# Side-chain replacements in a minibinder against a Wolinella succinogenes periplasmic heavy metal sensor

Target sequence, possibly one domain of the protein: MRGVVLALCMSAGLLAAPAQGEVKEEKKSSLSVSDLVKVDMPNKYVRTGALDLSGEQVAKIMERVRPLMHEHYQVKMQEAFLLEKRIGRLIDQKREKEEIKKLMDEVAVLKREAMDVKLEVIGIFQEVLTPEQWQKVLELNKAAKK

Starting 65-residue minibinder: SELLRNFFHEAISFYYGFFIMMGDEDKRSFRDYLKEMYEADGGTSDEEFDALIKEVYDEVEAENQ

Co-folded model of the target and the binder:
């Protein structure tokens, strides 16, 4: 279980050919409500080493983030996924639109609550990062928009 | 399914920056979570599951270049 999954995900051959880049295939099918608001998440910059977190900072972040990921984000997204599958079945069965819309409303709430978890994660970084590290996040976010 | 693939893309995208900070237990828990959803979607093949996760992870990594 070690880092085997990470090593396999990082296997070199596939990175050299980000397959669909040379032709279109950009017709993404993501119609998820979770795409209503896109926010820059600072955790992506940890992997690149741009923030240079200390071991103490990592421990403080993960102590608070781990329960949010496991007990809240995962639960909400799992519930939303199962409801989305049920919505698909109801549509196939030609069920009443009002019944289907009630479930769609529940999915929207669950996905919004999952977005709230992402906002809490941002707050944790804001508390733990030094002002210099947070300024770096802002610079990286600005550069990524180009 | 596209629904499962989109679910994996969103989950892996959120976790992407945390993997380097996660210990083995956290990584195993996340893999188990994705596997549960794969099975809930009707999946039965470990090889198919591993291939799908790798494909989605590679997409997320490319998006974060």
């Amino acid at each position: 279980m070690r880092g085997v999954v990470l090593a396999l995900c990082m296997s070199a051959g596939l990175l050299a050919a980000p397959a669909q880049g040379e032709v279109k295939e950009e017709k993404k099918s993501s119609l998820s409500v979770s795409d209503l608001v896109k926010v820059d998440m600072p955790n992506k910059y940890v992997r690149t080493g741009a923030l240079d977190l200390s071991g103490e900072q990592v421990a403080k972040i993960m102590e608070r983030v781990r329960p949010l990921m496991h007990e809240h984000y995962q639960v909400k997204m799992q519930e939303a996924f199962l409801l989305e599958k049920r919505i698909g079945r109801l549509i196939d069965q030609k069920r009443e639109k009002e019944e289907i819309k009630k479930l769609m409303d529940e999915v929207a709430v669950l996905k919004r609550e999952a977005m709230d978890v992402k906002l809490e994660v941002i707050g944790i970084f804001q508390e733990v990062l030094t002002p210099e590290q947070w300024q770096k996040v802002l610079e990286l976010n600005k550069a990524a928009k180009k | 399914s596209e629904l499962l693939r989109n679910f994996f893309h969103e989950a892996i995208s959120f976790y992407y920056g945390f993997f380097i900070m996660m210990g083995d237990e956290d990584k195993r828990s996340f893999r188990d979570y994705l596997k549960e959803m794969y099975e809930a979607d009707g999946g039965t093949s470990d090889e198919e599951f591993d291939a799908l996760i790798k494909e989605v992870y590679d997409e997320v990594e490319a998006e974060n270049q």

The site was mostly helical. The binder's first helix and following loop lay along a largely nonpolar stretch of the target, from Phe81 past Met77 and Tyr73 to Met69, Val65 and Phe125. The target's Arg47, Arg66 and Lys85 bordered it.

All structures and outcomes here came from computer prediction, and none was measured in an experiment. Each variant was compared with its parent, the best design up to that point.

## Variant 1: Glu2Thr and Asp41Gln

The pair scored level with the starting design, which remained the parent. On the binder's second helix, Asp41 had rested against target Phe81 and formed a salt bridge with Lys85. Gln41 reached both, now through a hydrogen bond to the lysine, so a neutral polar group seemed adequate. Binder position 2 had little contact to lose.

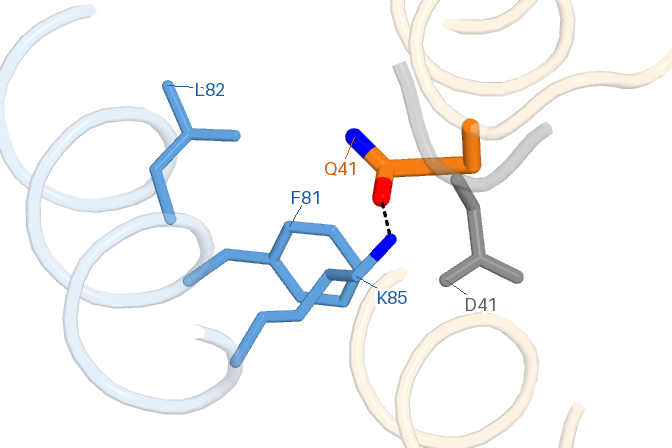
Asp41Gln beside target Phe81, Leu82 and Lys85, with the old side chain gray, the new one orange and target residues blue. The close-ups each come from a single predicted structure, whose polar contacts are dashed; the discussion ignores those that don't recur across predictions.

## Variant 2: Phe14Leu, Asp41Leu and Asp58Ile

These replacements brought a large predicted loss, and the binder could no longer be placed reliably. Its Phe14, on the first helix, had sat among target Met41, Tyr73, Lys118 and Val121, a space leucine might fill poorly. Leu41 also could not hydrogen-bond to target Lys85, while Ile58 altered a third-helix contact with target Leu14. The blame could not be divided.

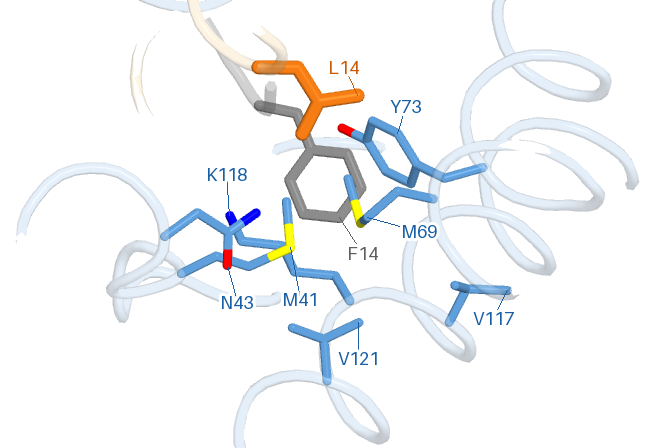
Phe14Leu with target Met41, Asn43, Tyr73, Lys118 and Val121 among its surroundings.

## Variant 3: Asn6Glu and Asp41Asn

The predicted effect was positive, and this variant became the parent. Binder Asn41 stayed against target Phe81 and hydrogen-bonded to Lys85, while Glu6 on the first helix found no lasting partner. Nearby, binder Glu10 added a hydrogen bond to target Tyr73. The replaced residues' own contacts did not explain the gain.

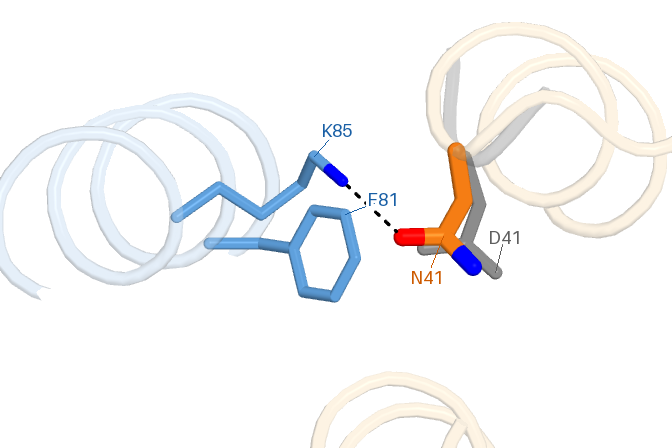
Asp41Asn next to target Phe81 and Lys85.

## Variant 4: Glu10Lys, Asn41Asp and Glu61Gln

This combination scored far below the parent. Binder Glu10 had hydrogen-bonded to target Ser34 and Tyr73 and paired with Lys118, whereas Lys10 held no contact. On the third helix, Gln61 gave up the salt bridge to target Arg47. The binder docked differently, with its Asp41 now at target Arg66. Removing acids that faced basic residues was a plausible cause.

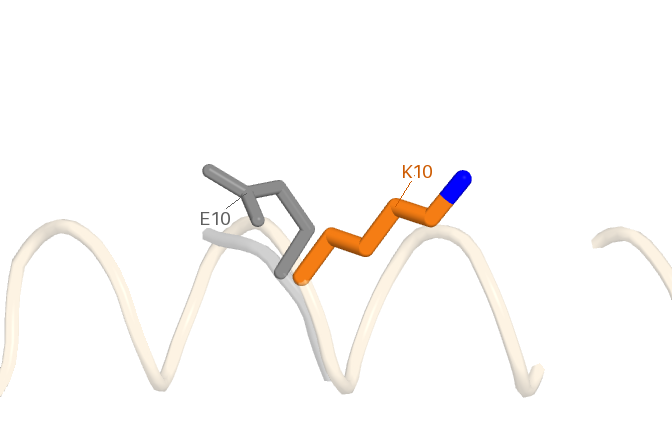
Glu10Lys, with the old binder laid onto the new pose and no target residue near enough to draw.

## Variant 5: Leu4Glu, Asp26Arg and Met37Pro

A large predicted loss followed, along with a shift in pose. Binder Asp26, on the second helix, had formed a salt bridge with target Arg66, and Arg26 put a like charge there instead. Binder Met37 had covered target Gln78, Phe81 and Leu82, but proline reached only Phe81 and may have strained the helix. Binder Glu4 brought a charge against that same ring. Any of these could have hurt.

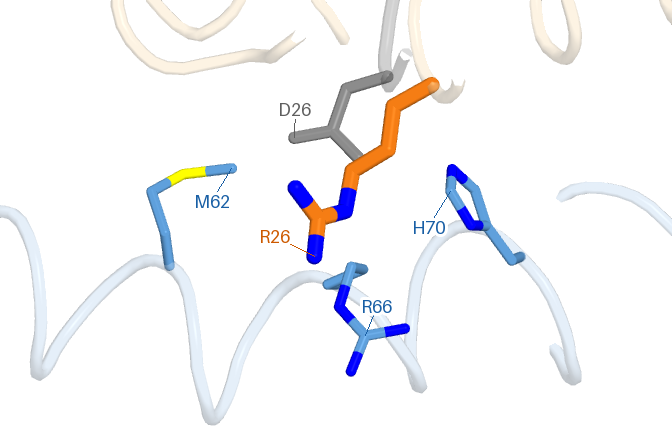
Asp26Arg near target Met62, Arg66 and His70.

## Variant 6: Glu6Ala, Glu10Ala and Phe30Tyr

The variant fell far below the parent, with no dependable docking predicted. Binder Glu6 had lacked a lasting contact, and Phe30 on the second helix had only grazed target Gln74. That made Glu10Ala the leading suspect, since alanine could not keep the bonds to target Ser34, Tyr73 and Lys118, but it was not tested alone.

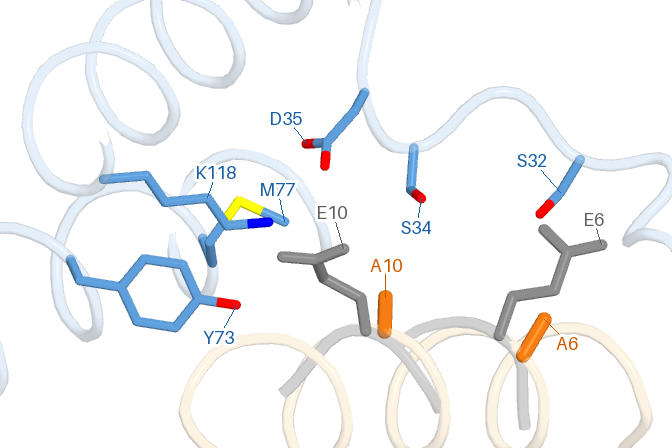
Glu10Ala and Glu6Ala laid onto the earlier design's pose, near target Ser34, Asp35, Tyr73, Met77 and Lys118.

## Variant 7: Ala11Met, Ile20Glu and Asn41Asp

Together these gave a predicted gain and were carried forward as the new parent. Binder Ala11 had scarcely reached target Tyr73, while the longer, flexible Met11 lay against Tyr73, Gln74 and Met77. In the binder's loop, Glu20 traded isoleucine's contact with target Val46 for a salt bridge to Arg47. Binder Asp41 restored the salt bridge to target Lys85, and the pose shifted. Fuller packing and charge pairing could both have contributed.

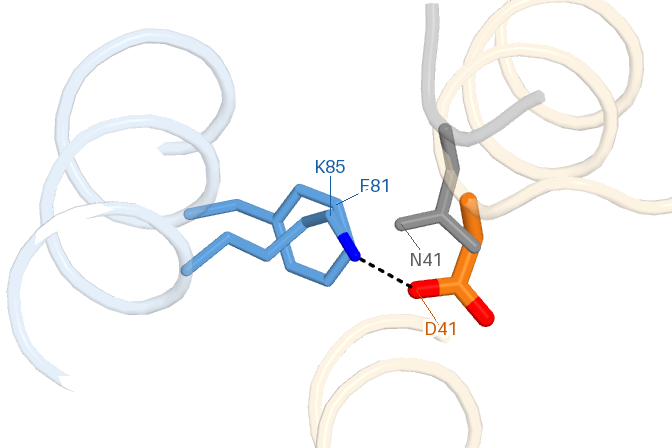
Asn41Asp alongside target Phe81 and Lys85.

## Variant 8: Glu6Asn and Lys54Gln

The predicted effect was neutral, so the parent stayed. Binder Glu6 had by then acquired a hydrogen bond to target Ser30, which Asn6 lost at no evident cost. Position 54, on the binder's third helix, only skimmed the target as either lysine or glutamine. Both positions appeared peripheral.

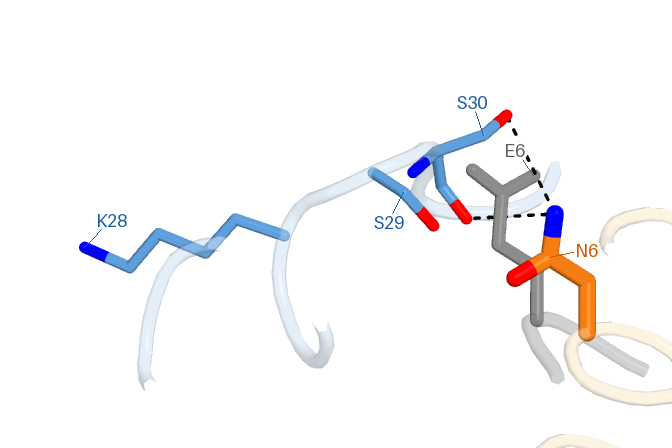
Glu6Asn by target Lys28, Ser29 and Ser30.

## Variant 9: Arg5Ala, Met22His and Lys54Leu

The result was a large predicted loss. His22 in the binder's loop sat more closely against target Met62 and Met69 than methionine had, Leu54 met target Cys9, and position 5 stayed out of contact. The pose shifted. A polar ring may have suited those methionines poorly, but the contacts offered no clear explanation.

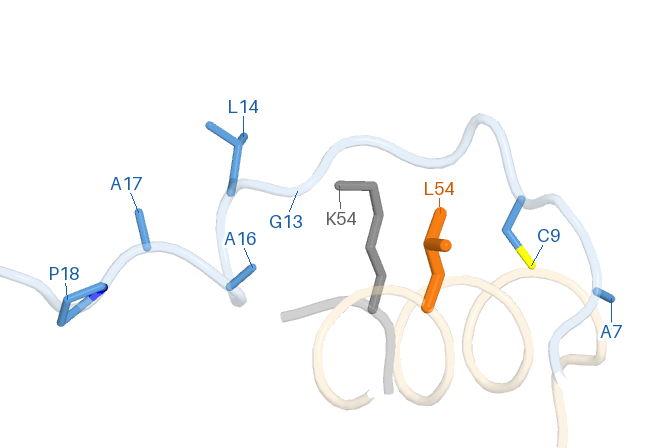
Lys54Leu near target residues including Cys9, Gly13 and Leu14.

## Variant 10: Glu20Asp and Asp24Glu

Swapping these acids left the prediction about unchanged, and the parent was kept. The shorter Asp20 still formed a salt bridge with target Arg47, although the pose shifted and binder Glu61 lost its own bridge to that arginine. Binder position 24 had been marginal already. Charge seemed to matter more than length at position 20.

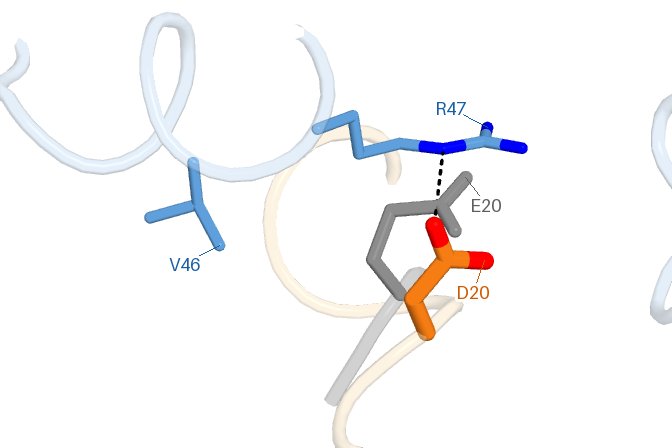
Glu20Asp beside target Val46 and Arg47.

## Variant 11: Gly17His, Glu20Lys and Glu25Met

This set scored below the parent. Binder Lys20 still lay against target Arg47 but could not form the salt bridge. His17 added bulk to the binder's loop against target Asn43 and Lys44, while Met25 made no lasting contact. The binder shifted, and its Phe14 lost contact with target Met41 and a backbone hydrogen bond to Asn43. Charge reversal, crowding or both may have been responsible.

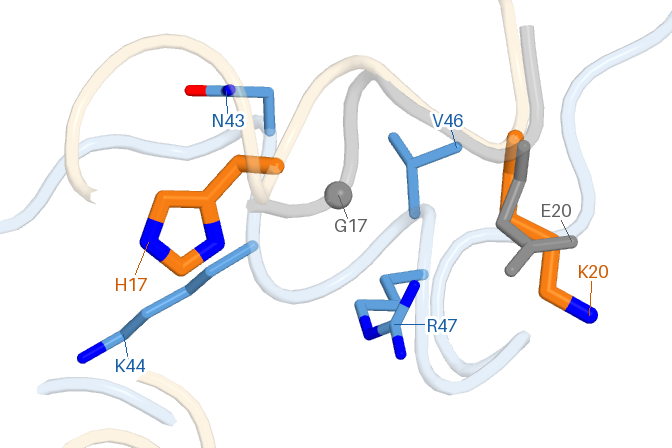
Gly17His and Glu20Lys with target Asn43, Lys44, Val46 and Arg47.

## Variant 12: Phe18Leu, Asp24Leu and Tyr57Phe

There was neither a predicted gain nor a loss, and the parent stood. In the binder's loop, Leu18 kept phenylalanine's contacts with target Asn43, Val65, Met69 and Phe125 but no longer reached Met62 or Val121. Binder Phe57 settled against target Met10 and Arg47, and Leu24 stayed clear. The pocket seemed to accept a smaller hydrophobic residue, though the added contacts may have compensated.

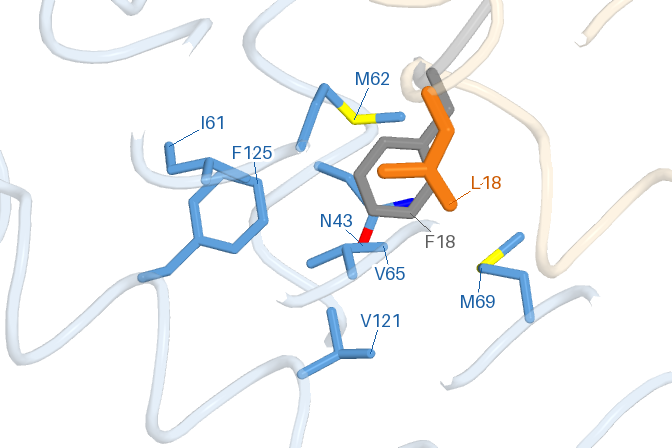
Phe18Leu among target residues including Met62, Val65, Met69, Val121 and Phe125.

## Variant 13: Phe14Gln and Tyr15Trp

The predicted effect was negative. Binder Gln14 kept target Met41 and the backbone bond to Asn43, but lost Met69, Tyr73, Lys118 and Val121. Binder Trp15 still hydrogen-bonded to target Gln74, but lacked tyrosine's bonds to His70 and the Met69 backbone. The pose shifted, and either lost packing or lost hydrogen bonds could have explained the drop.

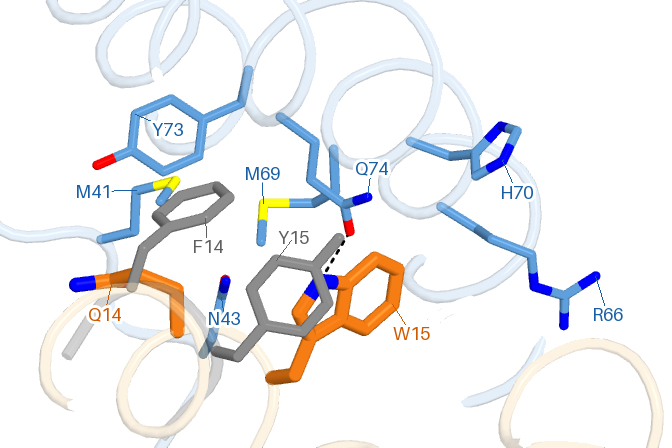
Phe14Gln and Tyr15Trp near target Met41, Asn43, Met69, His70, Tyr73 and Gln74.

## Variant 14: Gly17Tyr and Phe18Gln

These loop replacements produced a predicted loss. Binder Gln18 hydrogen-bonded to target Asn43 but, of the pocket's hydrophobic residues, touched only Met69. Binder Tyr17 pressed against target Met41, Asn43 and Lys44. As with His17, the pose shifted and binder Phe14 lost its Met41 contact and backbone bond to Asn43, suggesting that bulk at position 17 displaced it.

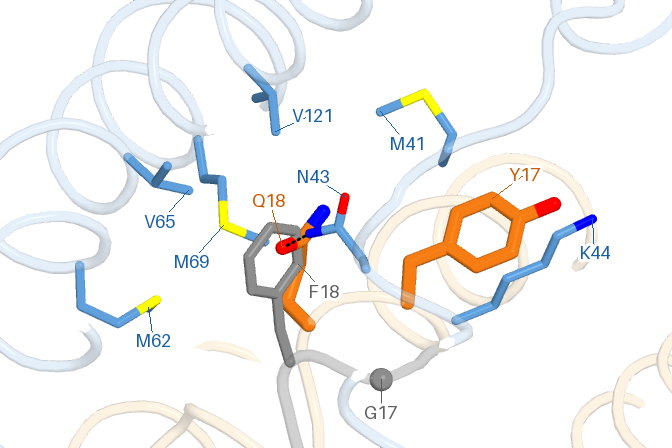
Phe18Gln and Gly17Tyr with target Met41, Asn43, Lys44, Met62, Val65, Met69 and Val121.

## Variant 15: Met11Arg and Lys27Gln

The pair scored far below the parent. Binder Arg11 retained only target Tyr73, losing Gln74 and Met77, and the shifted binder lost the hydrogen bond from its Glu10 to target Ser34. Gln27 on the second helix dropped a contact with target Ala7. Alanine had been workable at position 11, so an ill-placed charge seemed a likelier cause than lost packing alone.

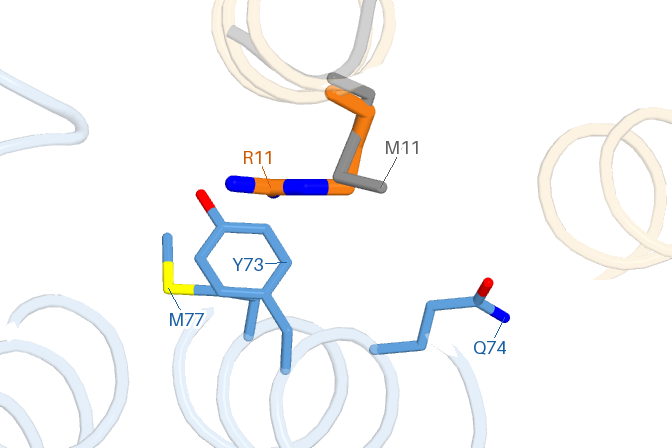
Met11Arg against target Tyr73, Gln74 and Met77.

## Variant 16: Phe18Tyr and Met37Phe

Though chemically modest, these replacements gave a large predicted loss. Binder Tyr18 kept most of the pocket contacts but lost target Val121, and its hydroxyl may have been costly in such nonpolar surroundings. The stiffer Phe37 lost target Leu82. As the pose shifted, binder Phe14 left target Met41 and binder Asp41 left target Phe81. Neither replacement was isolated.

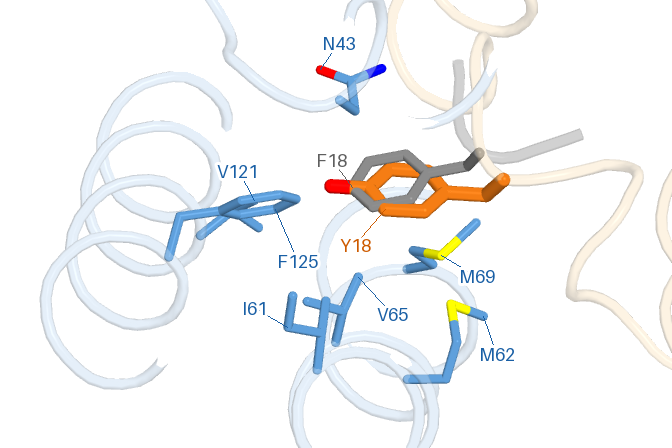
Phe18Tyr with target Asn43, Met62, Val65, Met69, Val121 and Phe125 among its neighbors.

## The final design

Variant 7 was the best overall, scoring above the start with a confidently predicted interface. It carried Asn6Glu, Ala11Met and Ile20Glu, with position 41 back at aspartate.

Final sequence: SELLREFFHEMISFYYGFFEMMGDEDKRSFRDYLKEMYEADGGTSDEEFDALIKEVYDEVEAENQ

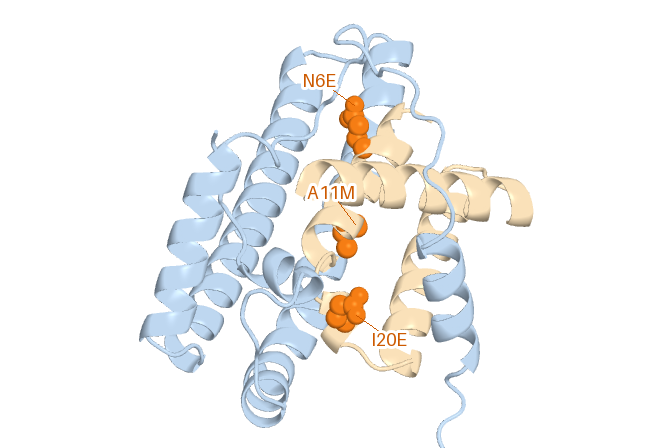
The final complex, with the target pale blue, the binder pale orange and side chains that differ from the start as orange spheres.

## What this target wants from a binder

Every variant combined replacements, so the preferences at single positions remain inferences.

The predictions favored a hydrophobic center, with binder Phe14 against target Tyr73 and Val121, and phenylalanine or perhaps leucine at 18 against target Val65, Met69 and Phe125. Beside these, they favored Met11 over target Met77, Tyr15 for hydrogen bonding, and a compact Gly17. Binder Leu3, Leu4, Phe7 and Met37 provided nonpolar cover for target Phe81.

Around the edge, they favored acids facing the target's basic residues: binder Glu10 for Lys118, Glu20 or Asp20 for Arg47, and Asp26 for Arg66. At binder position 41, aspartate, asparagine and glutamine all engaged target Lys85.

The changes to avoid, going by the predicted losses, were positive charges at binder positions 10, 11, 20 and 26, alanine at 10, smaller residues at 14, bulk at 17, polar groups at 18, and proline or phenylalanine at 37.